The site considered here, on a bacterial DUF2442 domain-containing protein, poses a problem of mixed chemistry. Acidic and basic side chains lie among hydrophobic ones, many of them on loops, and a binder must cover the nonpolar surface while compensating any charge it takes out of water.

Target sequence: MDFIPHVVEAEYIKNYTIRLRFSDGSIKIVSLESYVERGGVFSSLKDKEFFKNFFIDLNTLCWPNGADIAPERLYEIGKKVSNEMLEVAYEKS

Starting minibinder, 85 residues: QIIRFGNNPGGRRAYRKIRNHIIEVLEGNIEKYKELMKNHPDSDEYAIDSELVKKYLSKEEIEKLKEIMKGEDKKTQELFEELLQ

The predicted pose of the binder on its target:
């Protein structure tokens, strides 16, 4: 990639899926099921209430137990969304 | 030398602080940033190559990083000192 992405906004959608806005203005949806299965600090993410308790710190997605994911990785695995996909994700119609 | 901060809350936080400072310092030099991150495992290993840090960060930038890391616990400080040797 030609720049260093920063996560600037994150919103829970459903299951293990989060909508991210990056510093370049792009919006991506990330599915984090593979991280839930990794174990270690990620094992707590199986609990969806804990999973929802994410926050942004140091330009990336973090959880209270110290779990985090590199912003470059989130940018790589994230799926770019259309306006139609954003509407479906928010269940606005 | 590869310094591993560990897959635990303190180590991951320390790694994030260092990575964030590296991003700030090398944002204008994407090629050096890519080289440095290429020699660090992805976020799952939380490791940093001390030789590349010294190669690409100035003395002033390293002093700033020392200030950022002052609040970390003793184990993390020892790893950070090893990183800077």

All structures are computer models, and all effects on binding are predicted from them rather than measured. Each step makes substitutions in the binder and is compared with the reference, the best design up to that point.

The first step, R12L+N20D, weakens predicted binding. In helix 1 of the starting design, R12 lies against target V41 and F42 and holds target D68 by a salt bridge and a backbone hydrogen bond, while binder N20 rests on target L58. Leucine cannot supply those polar bonds, but the variant is not reliably placed, so its contacts are unknown.

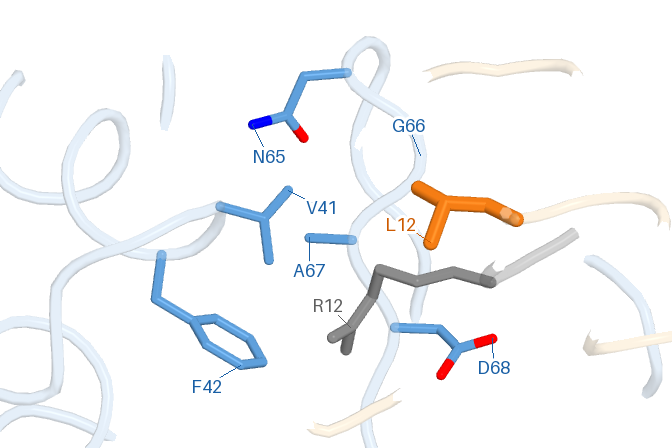
R12L near target V41, F42 and D68, with the old side chain in gray, the new one in orange and target residues in blue. Only one of the repeated predictions is pictured each time, with dashes for its possible hydrogen bonds; a bond that most other predictions lack is treated as absent in the text.

N7L+R12V scores below the reference. Binder N7, on a loop, only grazes target V41, so removal of the arginine is the likelier cause, although the new complex is too uncertain to confirm it.

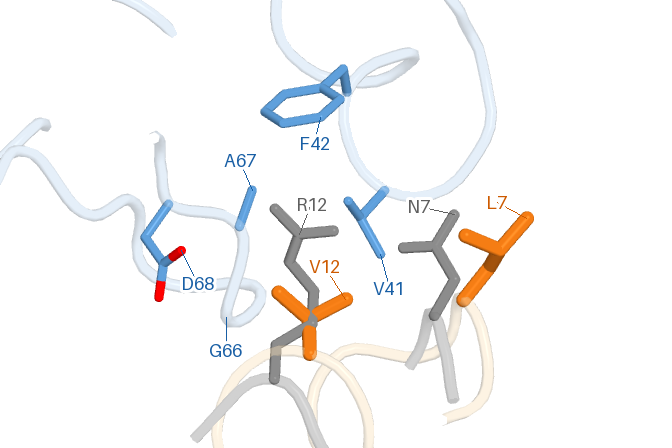
N7L+R12V beside target V41, F42 and D68.

With P9V+I23V, predicted binding is essentially unchanged, and the pair is not kept. In helix 1, V9 meets target N65, which the proline only brushed, and V23 preserves the contact with target I4. Binder I30, meanwhile, loses touch with target D2 and F3.

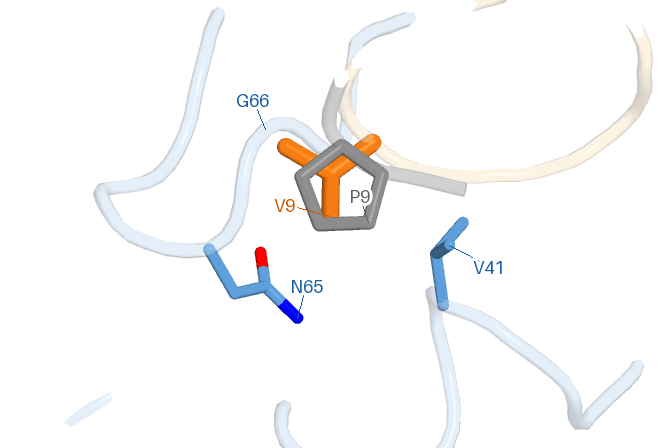
P9V with target V41, N65 and G66.

I30F+M37Q gives weaker predicted binding. In helix 2, I30 sits against target D2, F3 and I4, whereas M37 hardly reaches target E72. A phenyl ring may be too bulky here, but no dependable pose is available to test that idea.

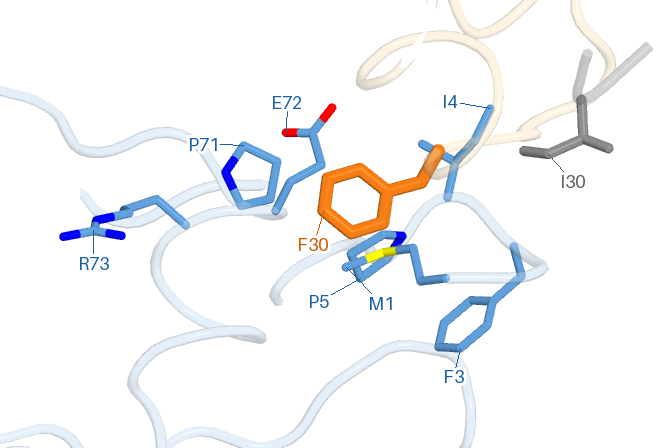
I30F overlaid on the earlier pose, near target M1, F3 and I4.

The R16K+R19Q variant falls below the reference. Both helix 1 arginines form salt bridges with target D68, and R16 also pairs with target D57 while lying across L58 and C62. The variant's placement is unresolved; lysine and glutamine plausibly serve these carboxylates less well.

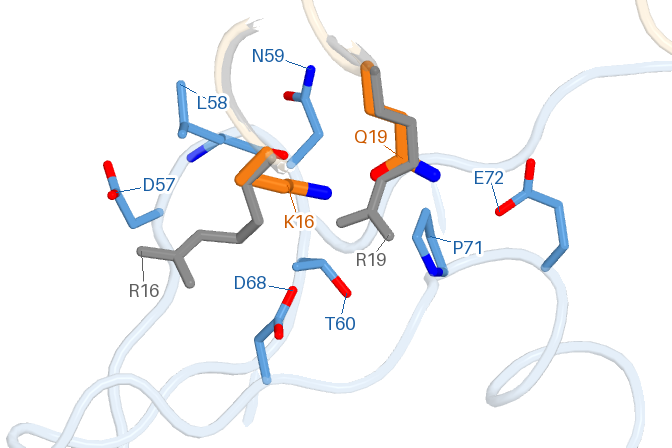
R16K+R19Q overlaid on the earlier pose, with target D57, L58 and D68.

Predicted binding for R12K+R16K is weaker. Charge is conserved, yet no clear binding mode emerges. This suggests that the region around target D68 favors arginine's flat guanidinium group, with its multiple hydrogen-bond donors, at one or both positions.

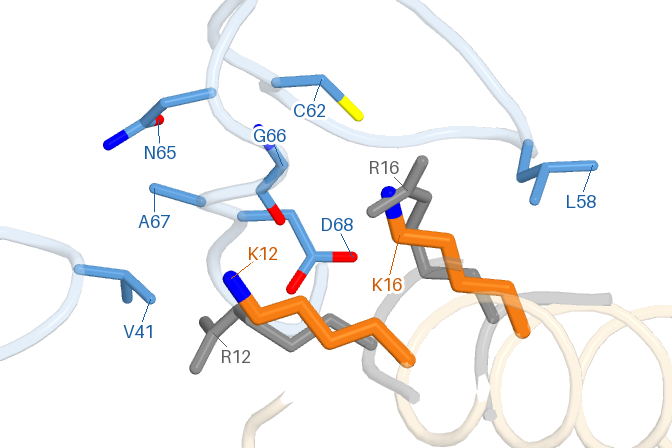
R12K+R16K near target V41, L58, C62 and D68.

R12F+K17H scores below the reference. Phenylalanine could in principle cover target V41 and F42, but it cannot pair with D68, and binder K17 only skims target L58. Without a trustworthy pose, attributing the loss to position 12 remains an inference.

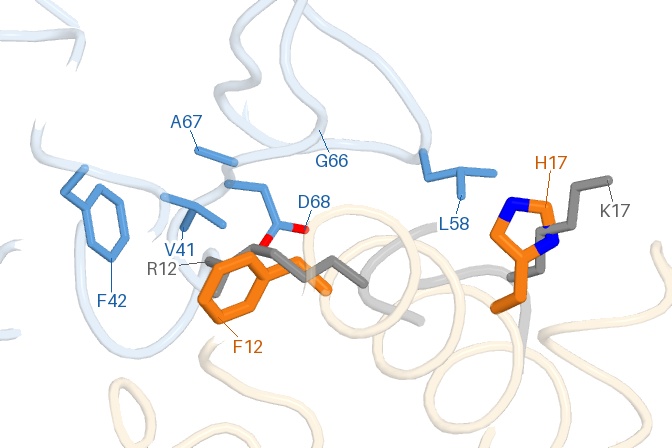
R12F+K17H with target V41, F42, L58 and D68.

I30K+K34H strengthens predicted binding and becomes the reference. Locally the contacts diminish: K30 retains only target D2, and H34 lacks the lysine's hydrogen bond to the target M1 backbone. However, the binder shifts, bringing its P9 onto target G66, its R19 onto target P71 and its Y46 into a hydrogen bond with target D68. The gain may come from this repositioning.

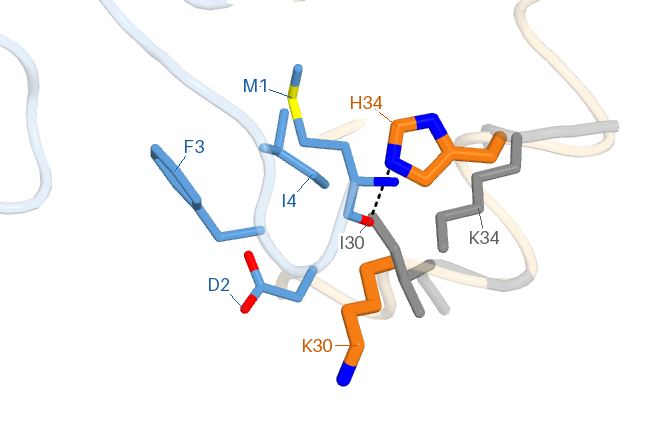
I30K+K34H beside target M1, D2, F3 and I4.

After K17M+Y46N, predicted binding is much weaker. In the reference, K17 rests on target L58, and the loop residue Y46 hydrogen-bonds to target D68 and the A70 backbone. Asparagine probably lacks the reach for this, although the variant's position is uncertain and K17M may contribute.

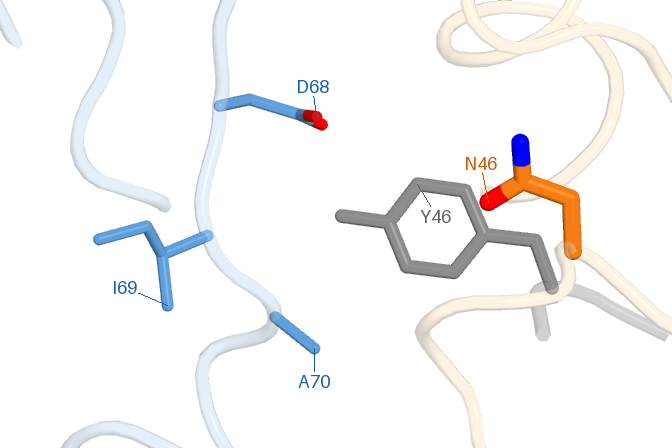
Y46N overlaid on the earlier pose, with target D68, I69 and A70.

R12L+H34S scores far below the reference. Binder H34 has no persistent partner, whereas R12 engages both the side chain and backbone of target D68. The model finds no convincing arrangement, and the missing arginine is again the main suspect.

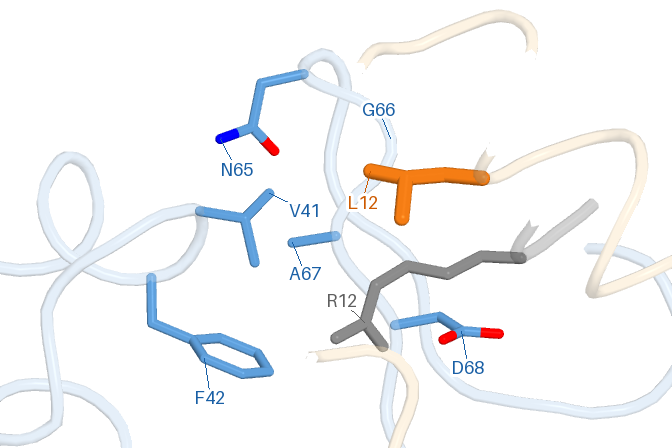
R12L near target V41, F42, G66 and D68.

I23T+Y33R weakens predicted binding. Both new side chains still touch target I4, but the tyrosine's hydrogen bond to target E72 disappears, as does one from binder N20 to target N59. Greater polarity beside an isoleucine may add to the cost.

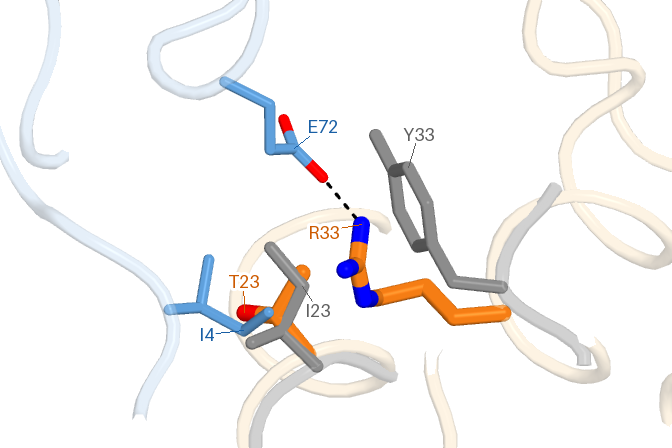
I23T+Y33R with target I4 and E72, the old binder overlaid on the new pose.

P9V+R12E falls far below the reference. It replaces the proline resting on target G66 and reverses the charge facing target D68. No reliable pose results, but repulsion is a reasonable explanation, particularly as P9V was tolerated in an earlier pair.

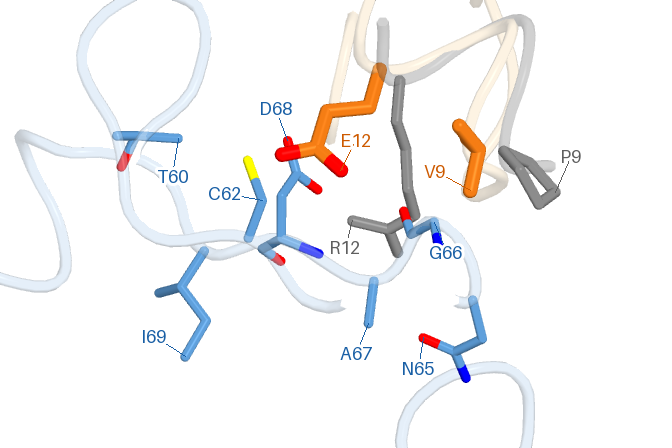
P9V+R12E overlaid on the earlier pose, near target N65, G66 and D68.

I23A+K30V scores above the reference and is carried forward. V30 spreads over target D2, F3 and I4, where lysine met only D2, and A23 keeps target I4 while releasing H6. Binder R16 also gains target T60, binder N20 meets target L58, and binder R19 hydrogen-bonds to target H6. Small nonpolar side chains may together let the helices seat better.

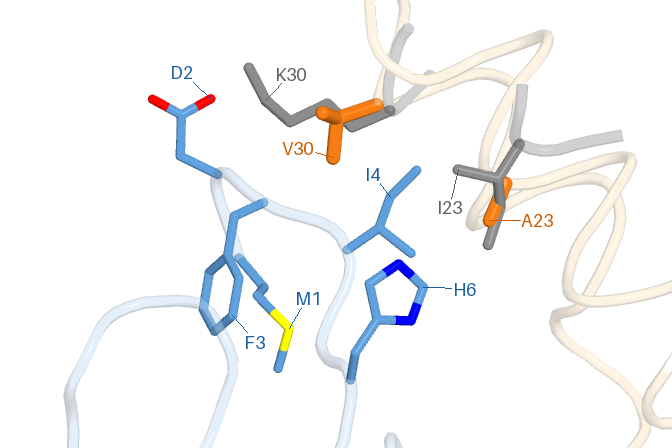
I23A+K30V with target D2, F3, I4 and H6.

With P41Y+K75E, predicted binding is stronger, and both substitutions are kept. The loop proline scarcely reached target R73, whereas Y41 lies against target E72. Binder D42 gains a hydrogen bond to target Y35, R19 trades the target P5 backbone for that of L58, and N7 meets target V41, though some packing by R12 and R16 is lost. Position 75, in helix 5, makes no lasting contact, so the tyrosine is the likelier contributor, but it is not tested alone.

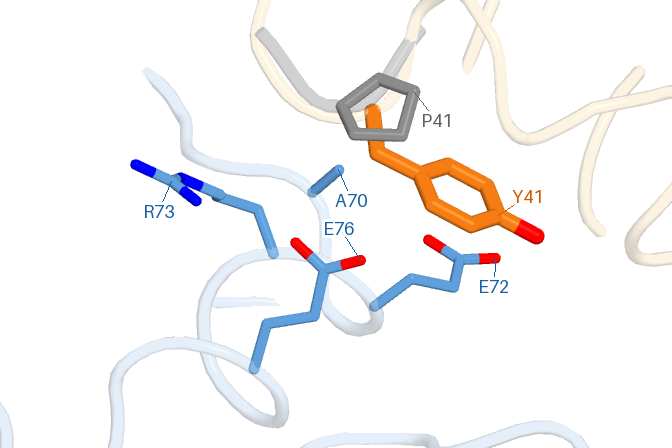
P41Y beside target E72, R73 and E76.

R16Q+Y41I scores below this reference. I41 still touches target E72, and Q16 retains target L58 and hydrogen-bonds to D68. The neutral amide cannot reproduce the salt bridges to target D57 and D68, which probably outweighs a new hydrogen bond from binder N20 to target N59.

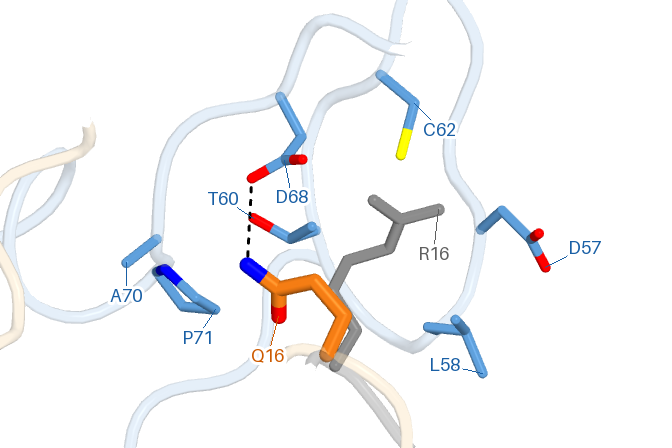
R16Q among target D57, L58, C62 and D68.

For V30I+Y41K, predicted binding is weaker. I30 loses target I4, and K41 exchanges packing on target E72 for a salt bridge with E76. The binder loop gains backbone hydrogen bonds to target Y35 and R38, but binder K17 and R19 lose contacts with target L58, suggesting that the loop benefits at the expense of helix 1.

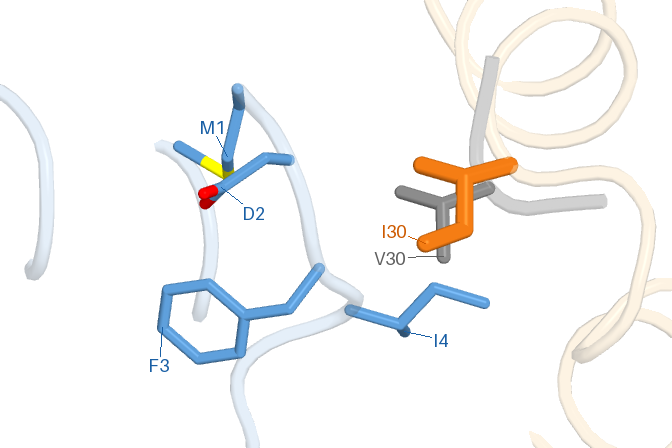
V30I with target M1, D2, F3 and I4.

N20M+D42G weakens predicted binding greatly. Binder D42 hydrogen-bonds to target Y35 and forms salt bridges with R38 and R73; glycine offers only a backbone hydrogen bond to R38. M20 touches target L58 but forfeits asparagine's bond to its backbone. Either polar loss could matter.

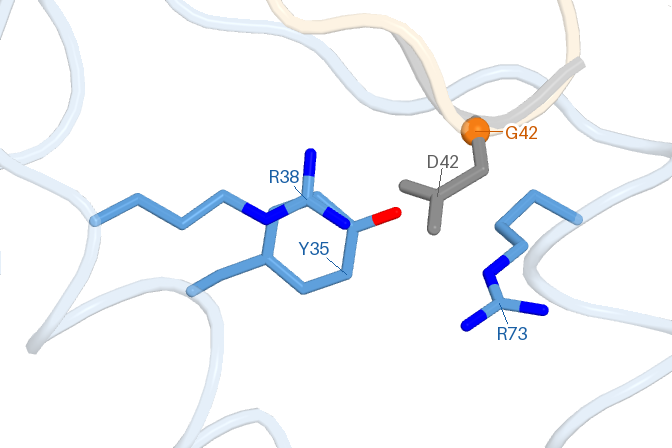
D42G near target Y35, R38 and R73.

R12K+Y41W scores far below the reference. W41 covers target R73 as well as E72, but K12 lies on target V41 and G66 without bonding to D68. Binder R19 pairs with that aspartate instead, leaving target L58 and P71. Positive charge at position 12 again appears insufficient by itself.

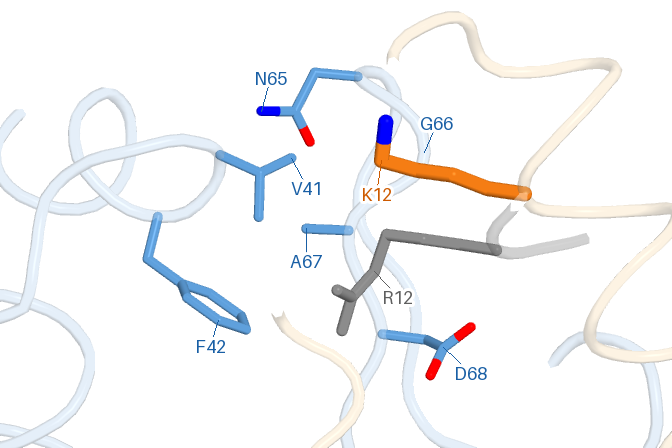
R12K beside target V41, G66 and D68.

R19E+L26F gives much weaker predicted binding. E19 hydrogen-bonds to target H6, but abandons L58 and P71 and brings a negative charge close to target E72. Binder R16 also loses its salt bridge with target D57. Since position 26 only skirts target I4 in either form, the charge reversal is the probable cause.

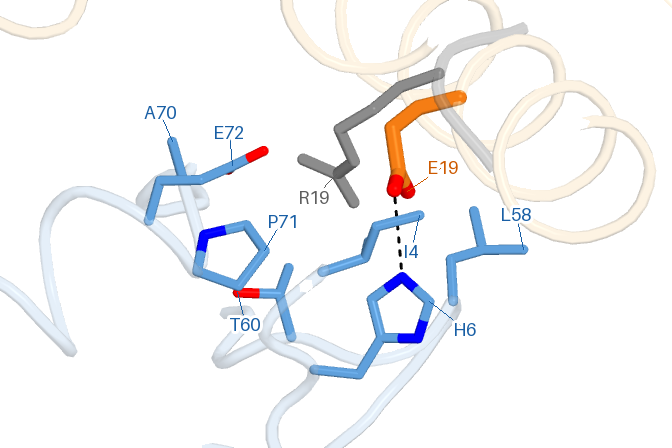
R19E with target H6, L58, P71 and E72.

The best design overall carries I23A+I30V+K34H+P41Y+K75E relative to the start. Its predicted binding is far stronger, and its interface is modelled with confidence.

Final sequence: QIIRFGNNPGGRRAYRKIRNHIAEVLEGNVEKYHELMKNHYDSDEYAIDSELVKKYLSKEEIEKLKEIMKGEDKETQELFEELLQ

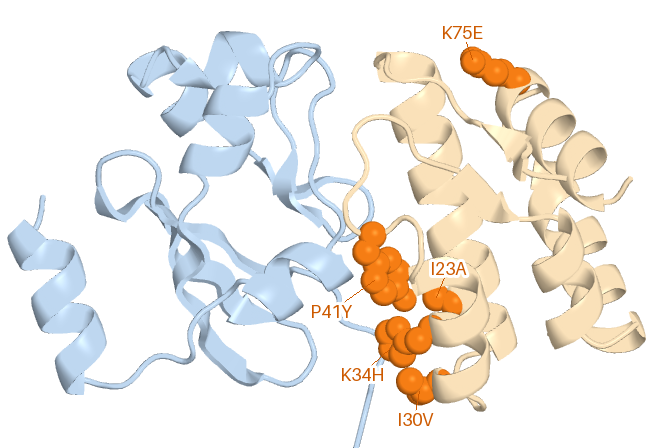
The final complex, with the target in pale blue, the binder in pale orange and side chains that differ from the start as orange spheres.

Taken together, the predictions favor an arginine-rich helix facing the target's acidic residues. Binder R12 and R16 engage target D68, binder R13 and R16 pair with target D57, and binder R19 and N20 hydrogen-bond to the target L58 backbone. From the binder loop, they favor a tyrosine at 46 reaching target D68 and A70, an aspartate at 42 facing target Y35, R38 and R73, and a tyrosine at 41 against target E72. Around target I4, the preferred combination is compact and nonpolar, with alanine at binder position 23 and valine at 30, alongside Y33, which also hydrogen-bonds to target E72.

Because substitutions come in pairs, these assignments to single positions are inferences. The predictions argue most consistently against replacing binder R12 or R16, even with lysine. They also disfavor acidic residues at binder positions 12 and 19, and shortening the side chains that carry the polar contacts at 42 and 46.